Engineer: How does a nanobody grip a surface that mixes exposed backbone, charged side chains and hydrophobic patches? Any polar group it buries loses water and needs a new partner. The target is a two-component system response regulator from Rhodocyclales, possibly a single domain of it.

Target sequence: MSQTKTLTTERGTPLRLLVVVPEQEGESAVERHLARTAAPGCEVIGRAFTETQALHRYFQCVPDVVILDCAVVPEEPARLVGLLKRMAPGSCIIALVGAADSVAACAARALGADAVGLLDDLSGLLDKLAAADTV

Starting nanobody: QVQLQESGGGLVQPGGSLRLSCAASGFTVSKTIMRWYRQAPGEEREFVAFINRFSDSANYADSVKGRFTISRDNGKNTLYLQMNSLKPEDTAVYFCVAKISLREDSWGQGTQVTVSS

Predicted structure:
Amino acid sequence: MSQTKTLTTERGTPLRLLVVVPEQEGESAVERHLARTAAPGCEVIGRAFTETQALHRYFQCVPDVVILDCAVVPEEPARLVGLLKRMAPGSCIIALVGAADSVAACAARALGADAVGLLDDLSGLLDKLAAADTV
Amino acid sequence: QVQLQESGGGLVQPGGSLRLSCAASGFTVSKTIMRWYRQAPGEEREFVAFINRFSDSANYADSVKGRFTISRDNGKNTLYLQMNSLKPEDTAVYFCVAKISLREDSWGQGTQVTVSS
Repeated sequence: MSQTKTLTTERGTPLRLLVVVPEQEGESAVERHLARTAAPGCEVIGRAFTETQALHRYFQCVPDVVILDCAVVPEEPARLVGLLKRMAPGSCIIALVGAADSVAACAARALGADAVGLLDDLSGLLDKLAAADTV
Repeated sequence: QVQLQESGGGLVQPGGSLRLSCAASGFTVSKTIMRWYRQAPGEEREFVAFINRFSDSANYADSVKGRFTISRDNGKNTLYLQMNSLKPEDTAVYFCVAKISLREDSWGQGTQVTVSS
């Protein structure tokens, strides 16, 4: 008679996300994409539409990852990355840009974003950032 | 390969203090999203505290704010929970939790904390 191991539930706690996107009615494209591609693994716990809101919300909710749509401030598309990194050096930031070789992408990397990519890349970027550094 | 081992629980009087430890192996605590949860008898698991993967930034359940402090020692690959001003309602099994991937966590076996006169 073979012995069957009892498995405990290993369902993960959702990754807690702050999304920083241009103001609009209803869910943003970022939120819709997350719901479609990553939802059991993540949860949007806050939204912000300006740099000031993003900074306030960050310290209010202390998210695991900030998802920054660089279109929030088109004139200075990655400035928030620098602001957050100075005020919260351990913050984890994914900067979403319109093109991988854009000025915004270069700026986000230079300012210390932990990942930079297109919206379509977001679930993969989250997978990499959530993964523990295993031996 | 990934292992979490909690310790430091015990019986303490109201107003007392305990420090819980969570020794980790198979991964790097300083590069991992780490949380404490607790579960009282007959209750669901409840979020207590988390610490971000690279900073001193922490968040706490409202019920423990100002009394509990989450921290880590990267040299020892260990997560801590300092619990002060303990109350009977803090009685629970406390779990150390590590996010392994987007959809998977690793849980310790828990350590019992009992606050009773």

Analyst: Every structure and binding outcome here is a computed prediction, with no measurement behind it. Numbering runs sequentially along each chain and follows no antibody scheme.

Engineer: The first mutant has G to D at position 26 in CDR1 and D to E at position 105 in CDR3. What happens?

Analyst: It is predicted to impair binding. Originally, G26 makes a backbone hydrogen bond with target V135, while D105 rests on target G12 and hydrogen-bonds to T13. The mutant has no reliable pose, and neither swap can be singled out.

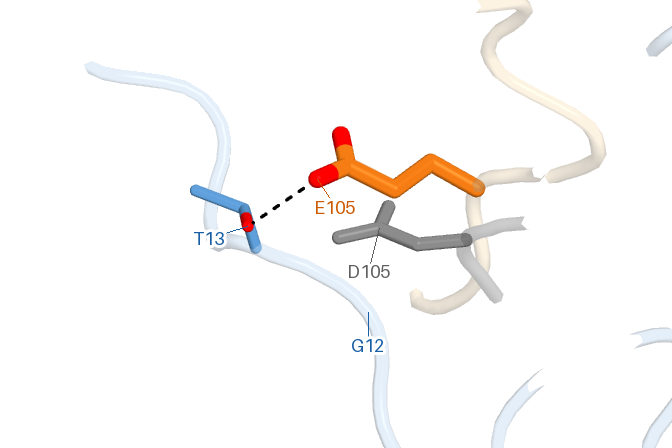
D to E at position 105 near target G12 and T13, with the old side chain gray, the new one orange and target residues blue. Only one of the repeated predictions is pictured each time, with dashes for its possible hydrogen bonds; the text goes by what most predictions agree on, which may be fewer bonds.

Engineer: What about F to Y at position 27, N to I at position 52 and S to G at position 101, one in each CDR?

Analyst: The calculation favors them, and this becomes the running best. Y27 reaches target A132 as well as T134. I52 lies against target V62, a sensible hydrophobic pairing where asparagine only skimmed the surface. Position 101 stays in light contact, while neighboring CDR3 residues gain some contacts and lose others. The credit belongs to the set.

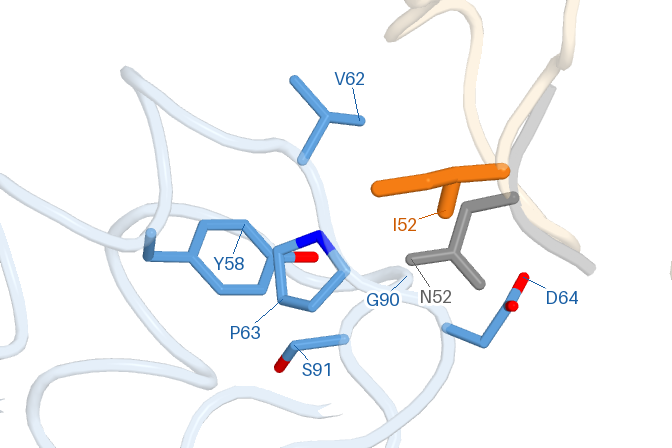
N to I at position 52, with target V62, P63 and D64.

Engineer: In CDR3, take R to F at position 103 with E to S at position 104.

Analyst: That is predicted to weaken binding greatly. R103 hydrogen-bonds to the backbone of target T37 and A38, whereas E104 only brushes target T8. No dependable pose emerges, but losing the arginine is the likelier cause.

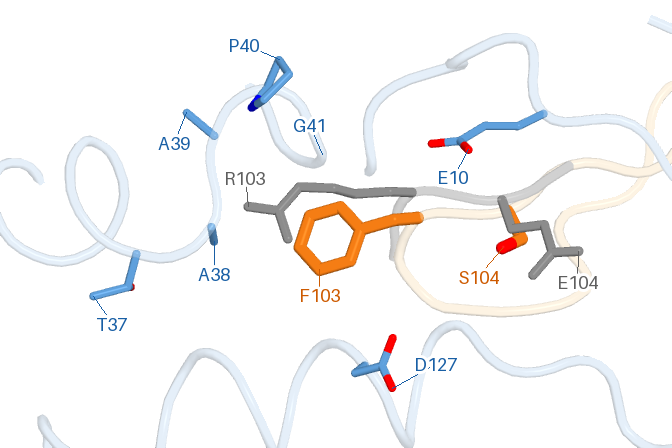
R to F at position 103 and E to S at position 104, overlaid on the earlier pose near target T37 and A38.

Engineer: And Y to F at position 27 with K to N at position 99 in CDR3?

Analyst: The pair is strongly disfavored by the calculation. K99 lies along target L15 and hydrogen-bonds to the T13 backbone. Asparagine may be too short to do both, though the mutant's placement is uncertain and position 27 changes too.

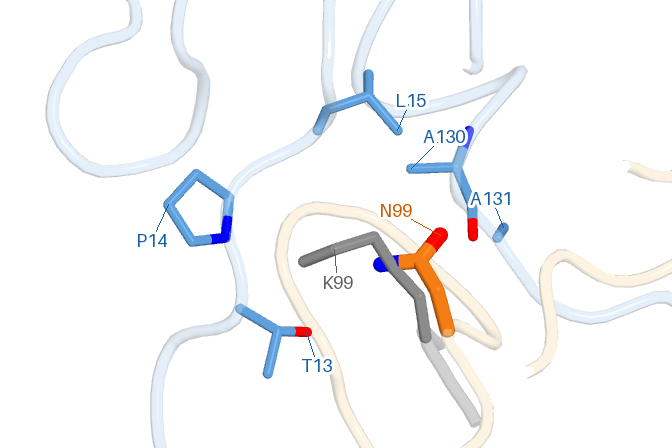
K to N at position 99, overlaid on the earlier pose near target T13 and L15.

Engineer: What does R to S at position 103 do alone?

Analyst: It is predicted to impair binding severely, leaving no trustworthy pose. This isolates the arginine. Its partners, target T37 and A38, sit at a helix end, where free backbone carbonyls typically welcome a positive hydrogen-bond donor. Serine probably lacks the reach and charge.

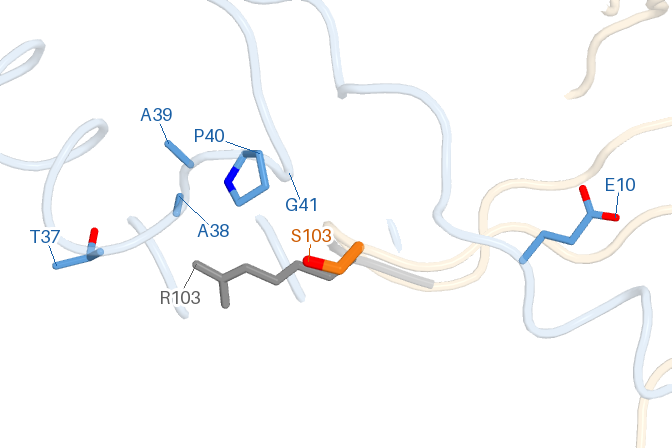
R to S at position 103, with target T37, A38 and A39.

Engineer: How about N to E at position 59 in CDR2?

Analyst: The calculation disfavors it heavily. N59 rests against target V62, and a charge beside that hydrophobic side chain may be costly to bury. Without a credible pose, that remains an inference.

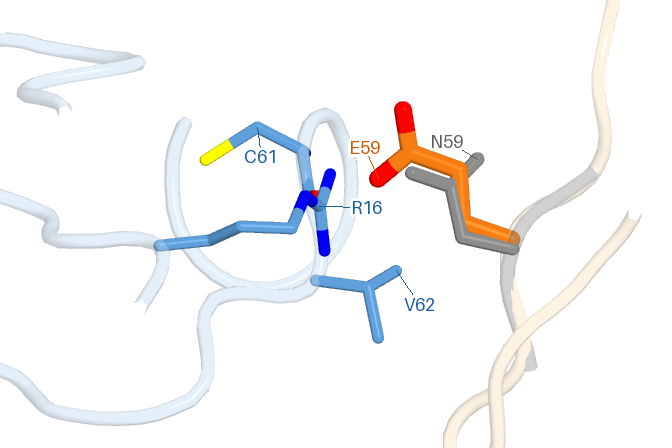
N to E at position 59, overlaid on the earlier pose near target R16 and V62.

Engineer: Suppose we pair K to R at position 31 in CDR1 with D to E at position 105.

Analyst: Binding is predicted to weaken sharply, with no clear placement of the nanobody. K31 forms a salt bridge with target D133, and D105 hydrogen-bonds to target T13. Both swaps preserve charge, which suggests that length or shape matters at one or both sites.

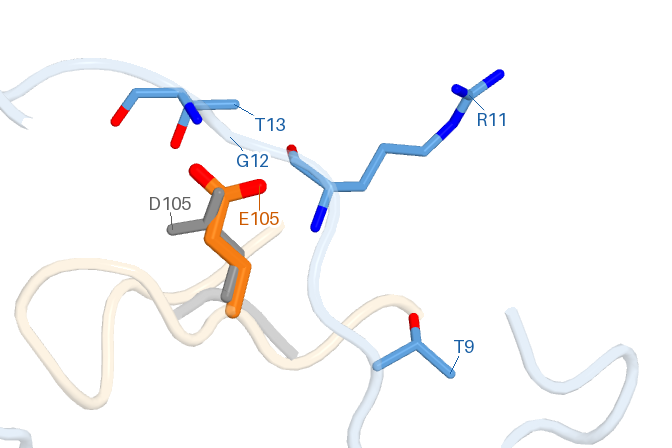
D to E at position 105, overlaid on the earlier pose near target G12 and T13.

Engineer: What of I to N at position 52 with R to S at position 103?

Analyst: This mutant is strongly disfavored by the calculation. It removes the side chains that meet target V62 and the helix end, and its pose is unresolved. The swap at 103 is already very damaging alone, so it could explain the result.

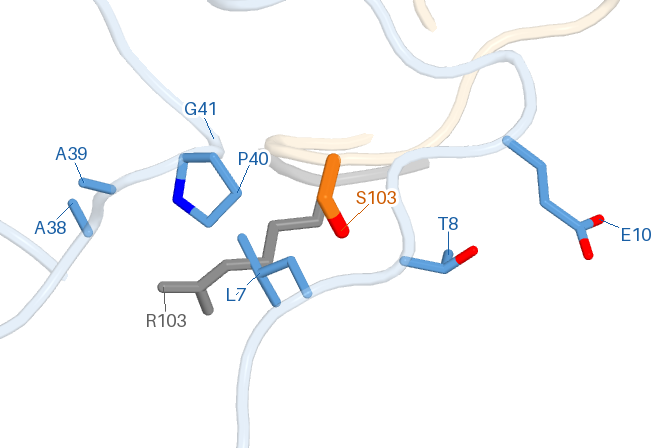
R to S at position 103, with target A38, A39 and P40.

Engineer: And D to Y at position 105 with S to F at position 106, both in CDR3?

Analyst: They are predicted to impair binding greatly. The small aspartate that bonds to target T13 becomes a ring, as does a serine that merely grazes target L7 and T8. Crowding is plausible, but there is no reliable pose to show it.

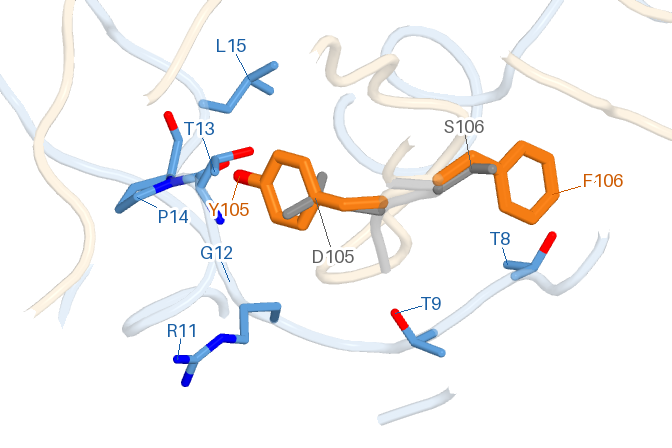
D to Y at position 105 and S to F at position 106, overlaid on the earlier pose near target T8 and T13.

Engineer: How does F to N at position 54 in CDR2 fare?

Analyst: It is predicted to improve binding and joins the running best. Either residue makes only glancing contact with target G90, and binder R35 loses a hydrogen bond to the target T13 backbone. The contacts do not explain the gain.

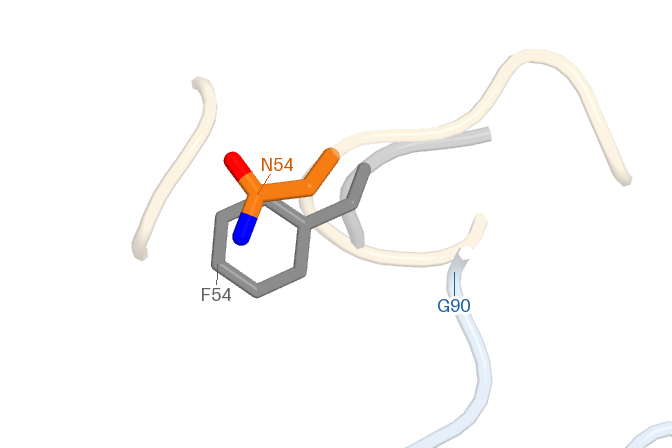
F to N at position 54, with target G90.

Engineer: Consider I to F at position 33 in CDR1 with F to L at position 50 in CDR2.

Analyst: Together they are predicted to strengthen binding, and both carry forward. I33 meets target D64, while F33 also reaches L15, V65 and A130, so the ring seems to fill a hydrophobic patch. L50 keeps contact with target R16 but gives up V62. Binder R53 gains a salt bridge with target D114, although some contacts elsewhere disappear. Neither swap is tested alone.

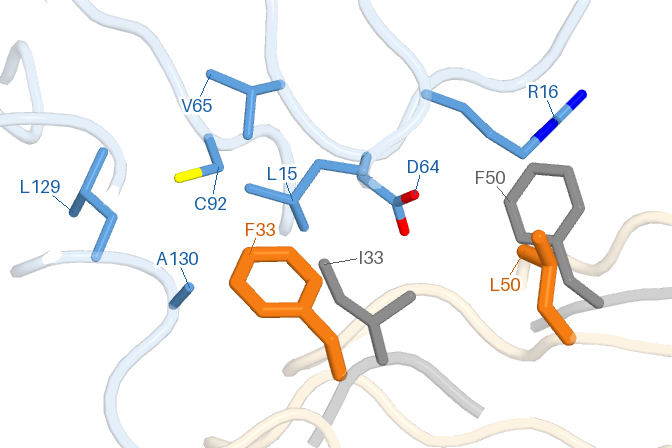
I to F at position 33 and F to L at position 50, with target L15, R16, V65 and A130.

Engineer: What about T to S at position 32 in CDR1, F to I at position 33 and G to S at position 101?

Analyst: The calculation disfavors these by a wide margin. I33 only skims target L129 and A130, and binder L50 and I52 lose their hold on target R16 and V62. Positions 32 and 101 touch lightly either way, so the missing ring is the main suspect.

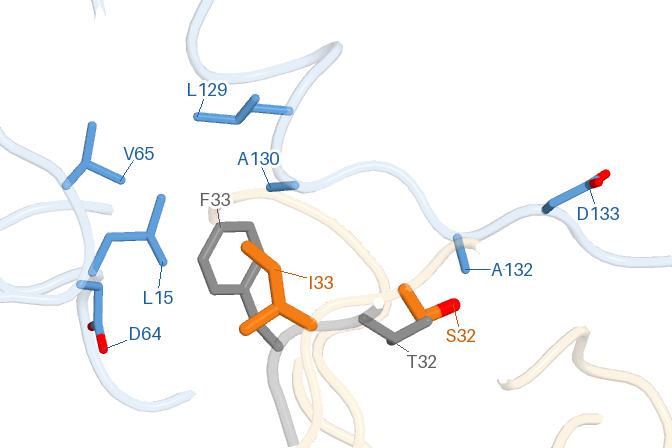
F to I at position 33 and T to S at position 32, with target L15, V65, A130 and D133.

Engineer: And F to I at position 33 with K to R at position 99?

Analyst: Binding is predicted to weaken greatly, and no convincing pose remains. F33 and K99 both lean on target L15. Shrinking one while giving the other a broader tip may spoil that shared fit.

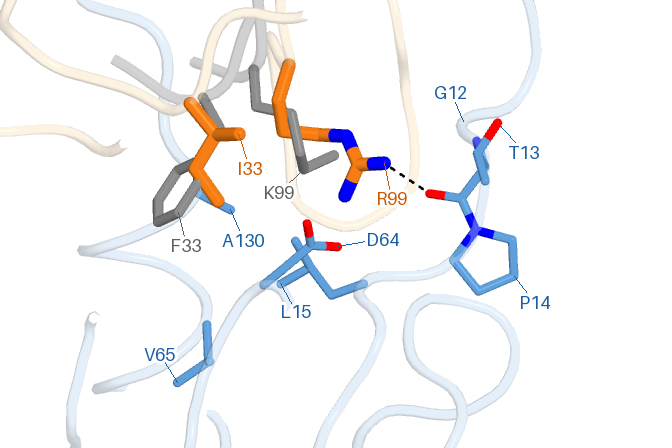
K to R at position 99 and F to I at position 33, with target T13, L15 and D64.

Engineer: What happens with R to F at position 53 in CDR2?

Analyst: That swap is predicted to impair binding. The salt bridge to target D114 disappears, and the uncharged ring offers only a faint touch on target G90.

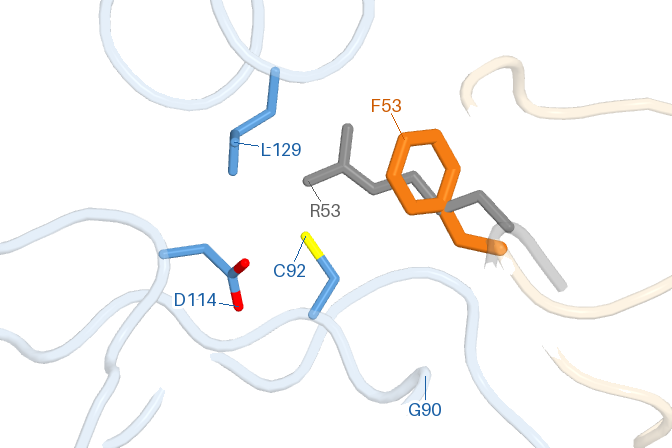
R to F at position 53, with target G90 and D114.

Engineer: And a small polar residue there, R to S at position 53?

Analyst: It is also disfavored by the calculation. Serine likewise forfeits the salt bridge, and binder R103 loses a hydrogen bond to the target A39 backbone. Since both large and small neutral residues do worse, arginine's charge and reach probably matter.

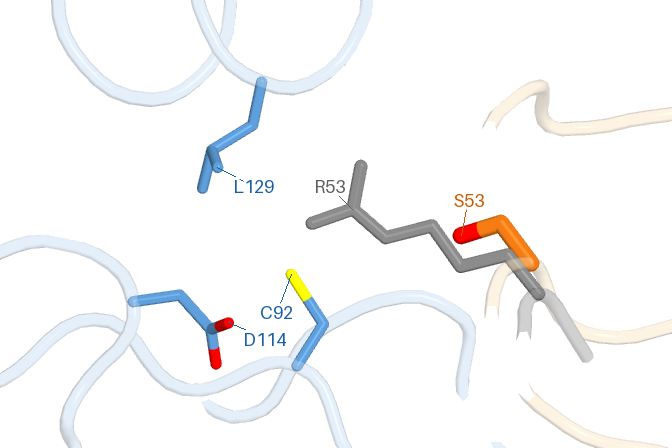
R to S at position 53, with target C92, D114 and L129.

Engineer: How about Y to F at position 27 with E to L at position 104?

Analyst: This pair is predicted to strengthen binding and becomes the running best. F27 keeps target A132 but loses T134, and L104 brushes target L7 and T8, where glutamate had no lasting contact. New backbone hydrogen bonds join binder L4, D105 and W107 to target T4, L7 and K5, respectively. Removing the charge may let the target's N-terminal strand settle alongside the nanobody, though the swaps' effects are not separated.

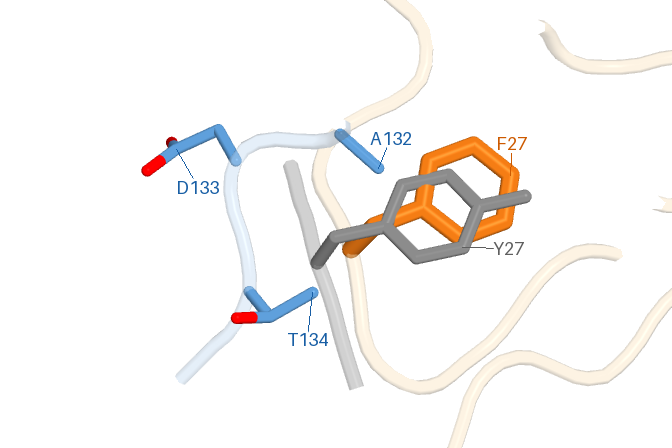
Y to F at position 27, with target A132, D133 and T134.

Engineer: What does S to R at position 30 in CDR1 do?

Analyst: Predicted binding is essentially unchanged, so the running best keeps serine. Neither residue holds a contact with the target, and the gains and losses around target T13 may offset each other.

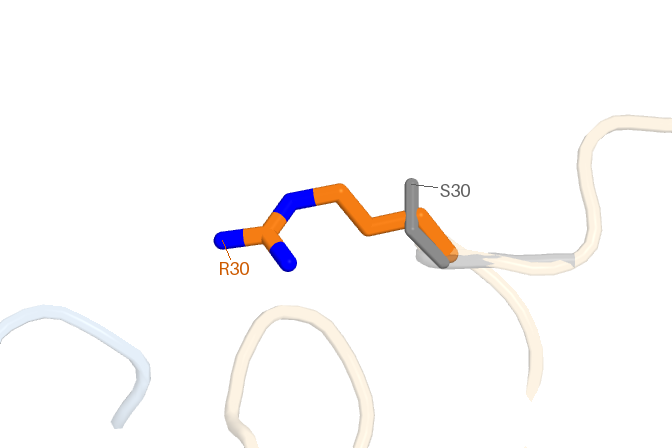
S to R at position 30, with no target residue close enough to draw.

Engineer: Which design is best overall?

Analyst: The one carrying F33, L50, I52, N54, G101 and L104, with position 27 back at phenylalanine. It is predicted to bind far better than the start, and its interface is modelled with confidence.

Final nanobody: QVQLQESGGGLVQPGGSLRLSCAASGFTVSKTFMRWYRQAPGEEREFVALIIRNSDSANYADSVKGRFTISRDNGKNTLYLQMNSLKPEDTAVYFCVAKIGLRLDSWGQGTQVTVSS

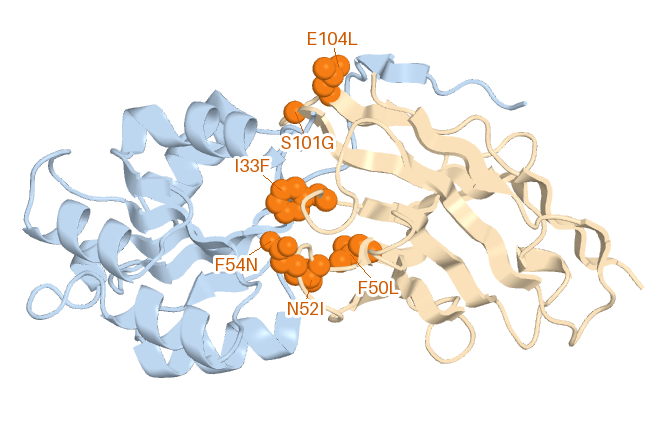
The final complex, with the target pale blue, the binder pale orange and side chains that differ from the start as orange spheres.

Engineer: So what does this target want from a binder?

Analyst: The predictions favor arginine at 103 for the target's helix end and at 53 for target D114, both supported by single swaps. Combined swaps point to an aromatic ring at 33 against target L15, V65 and A130, a hydrophobic residue at 52 against target V62, and leucine over glutamate at 104 near the N-terminal strand. Asparagine is favored over phenylalanine at 54, for unclear reasons.

The modelled interface also pairs binder K31 and R35 with target D133 and D64, sets binder K99 and D105 against target T13, and tucks binder L102 against target A38 and L126. The predictions argue against replacing R53 or R103 with neutral residues or putting glutamate at 59. They also suggest caution with charge-preserving swaps at 31, 99 and 105, although those appear only in combination.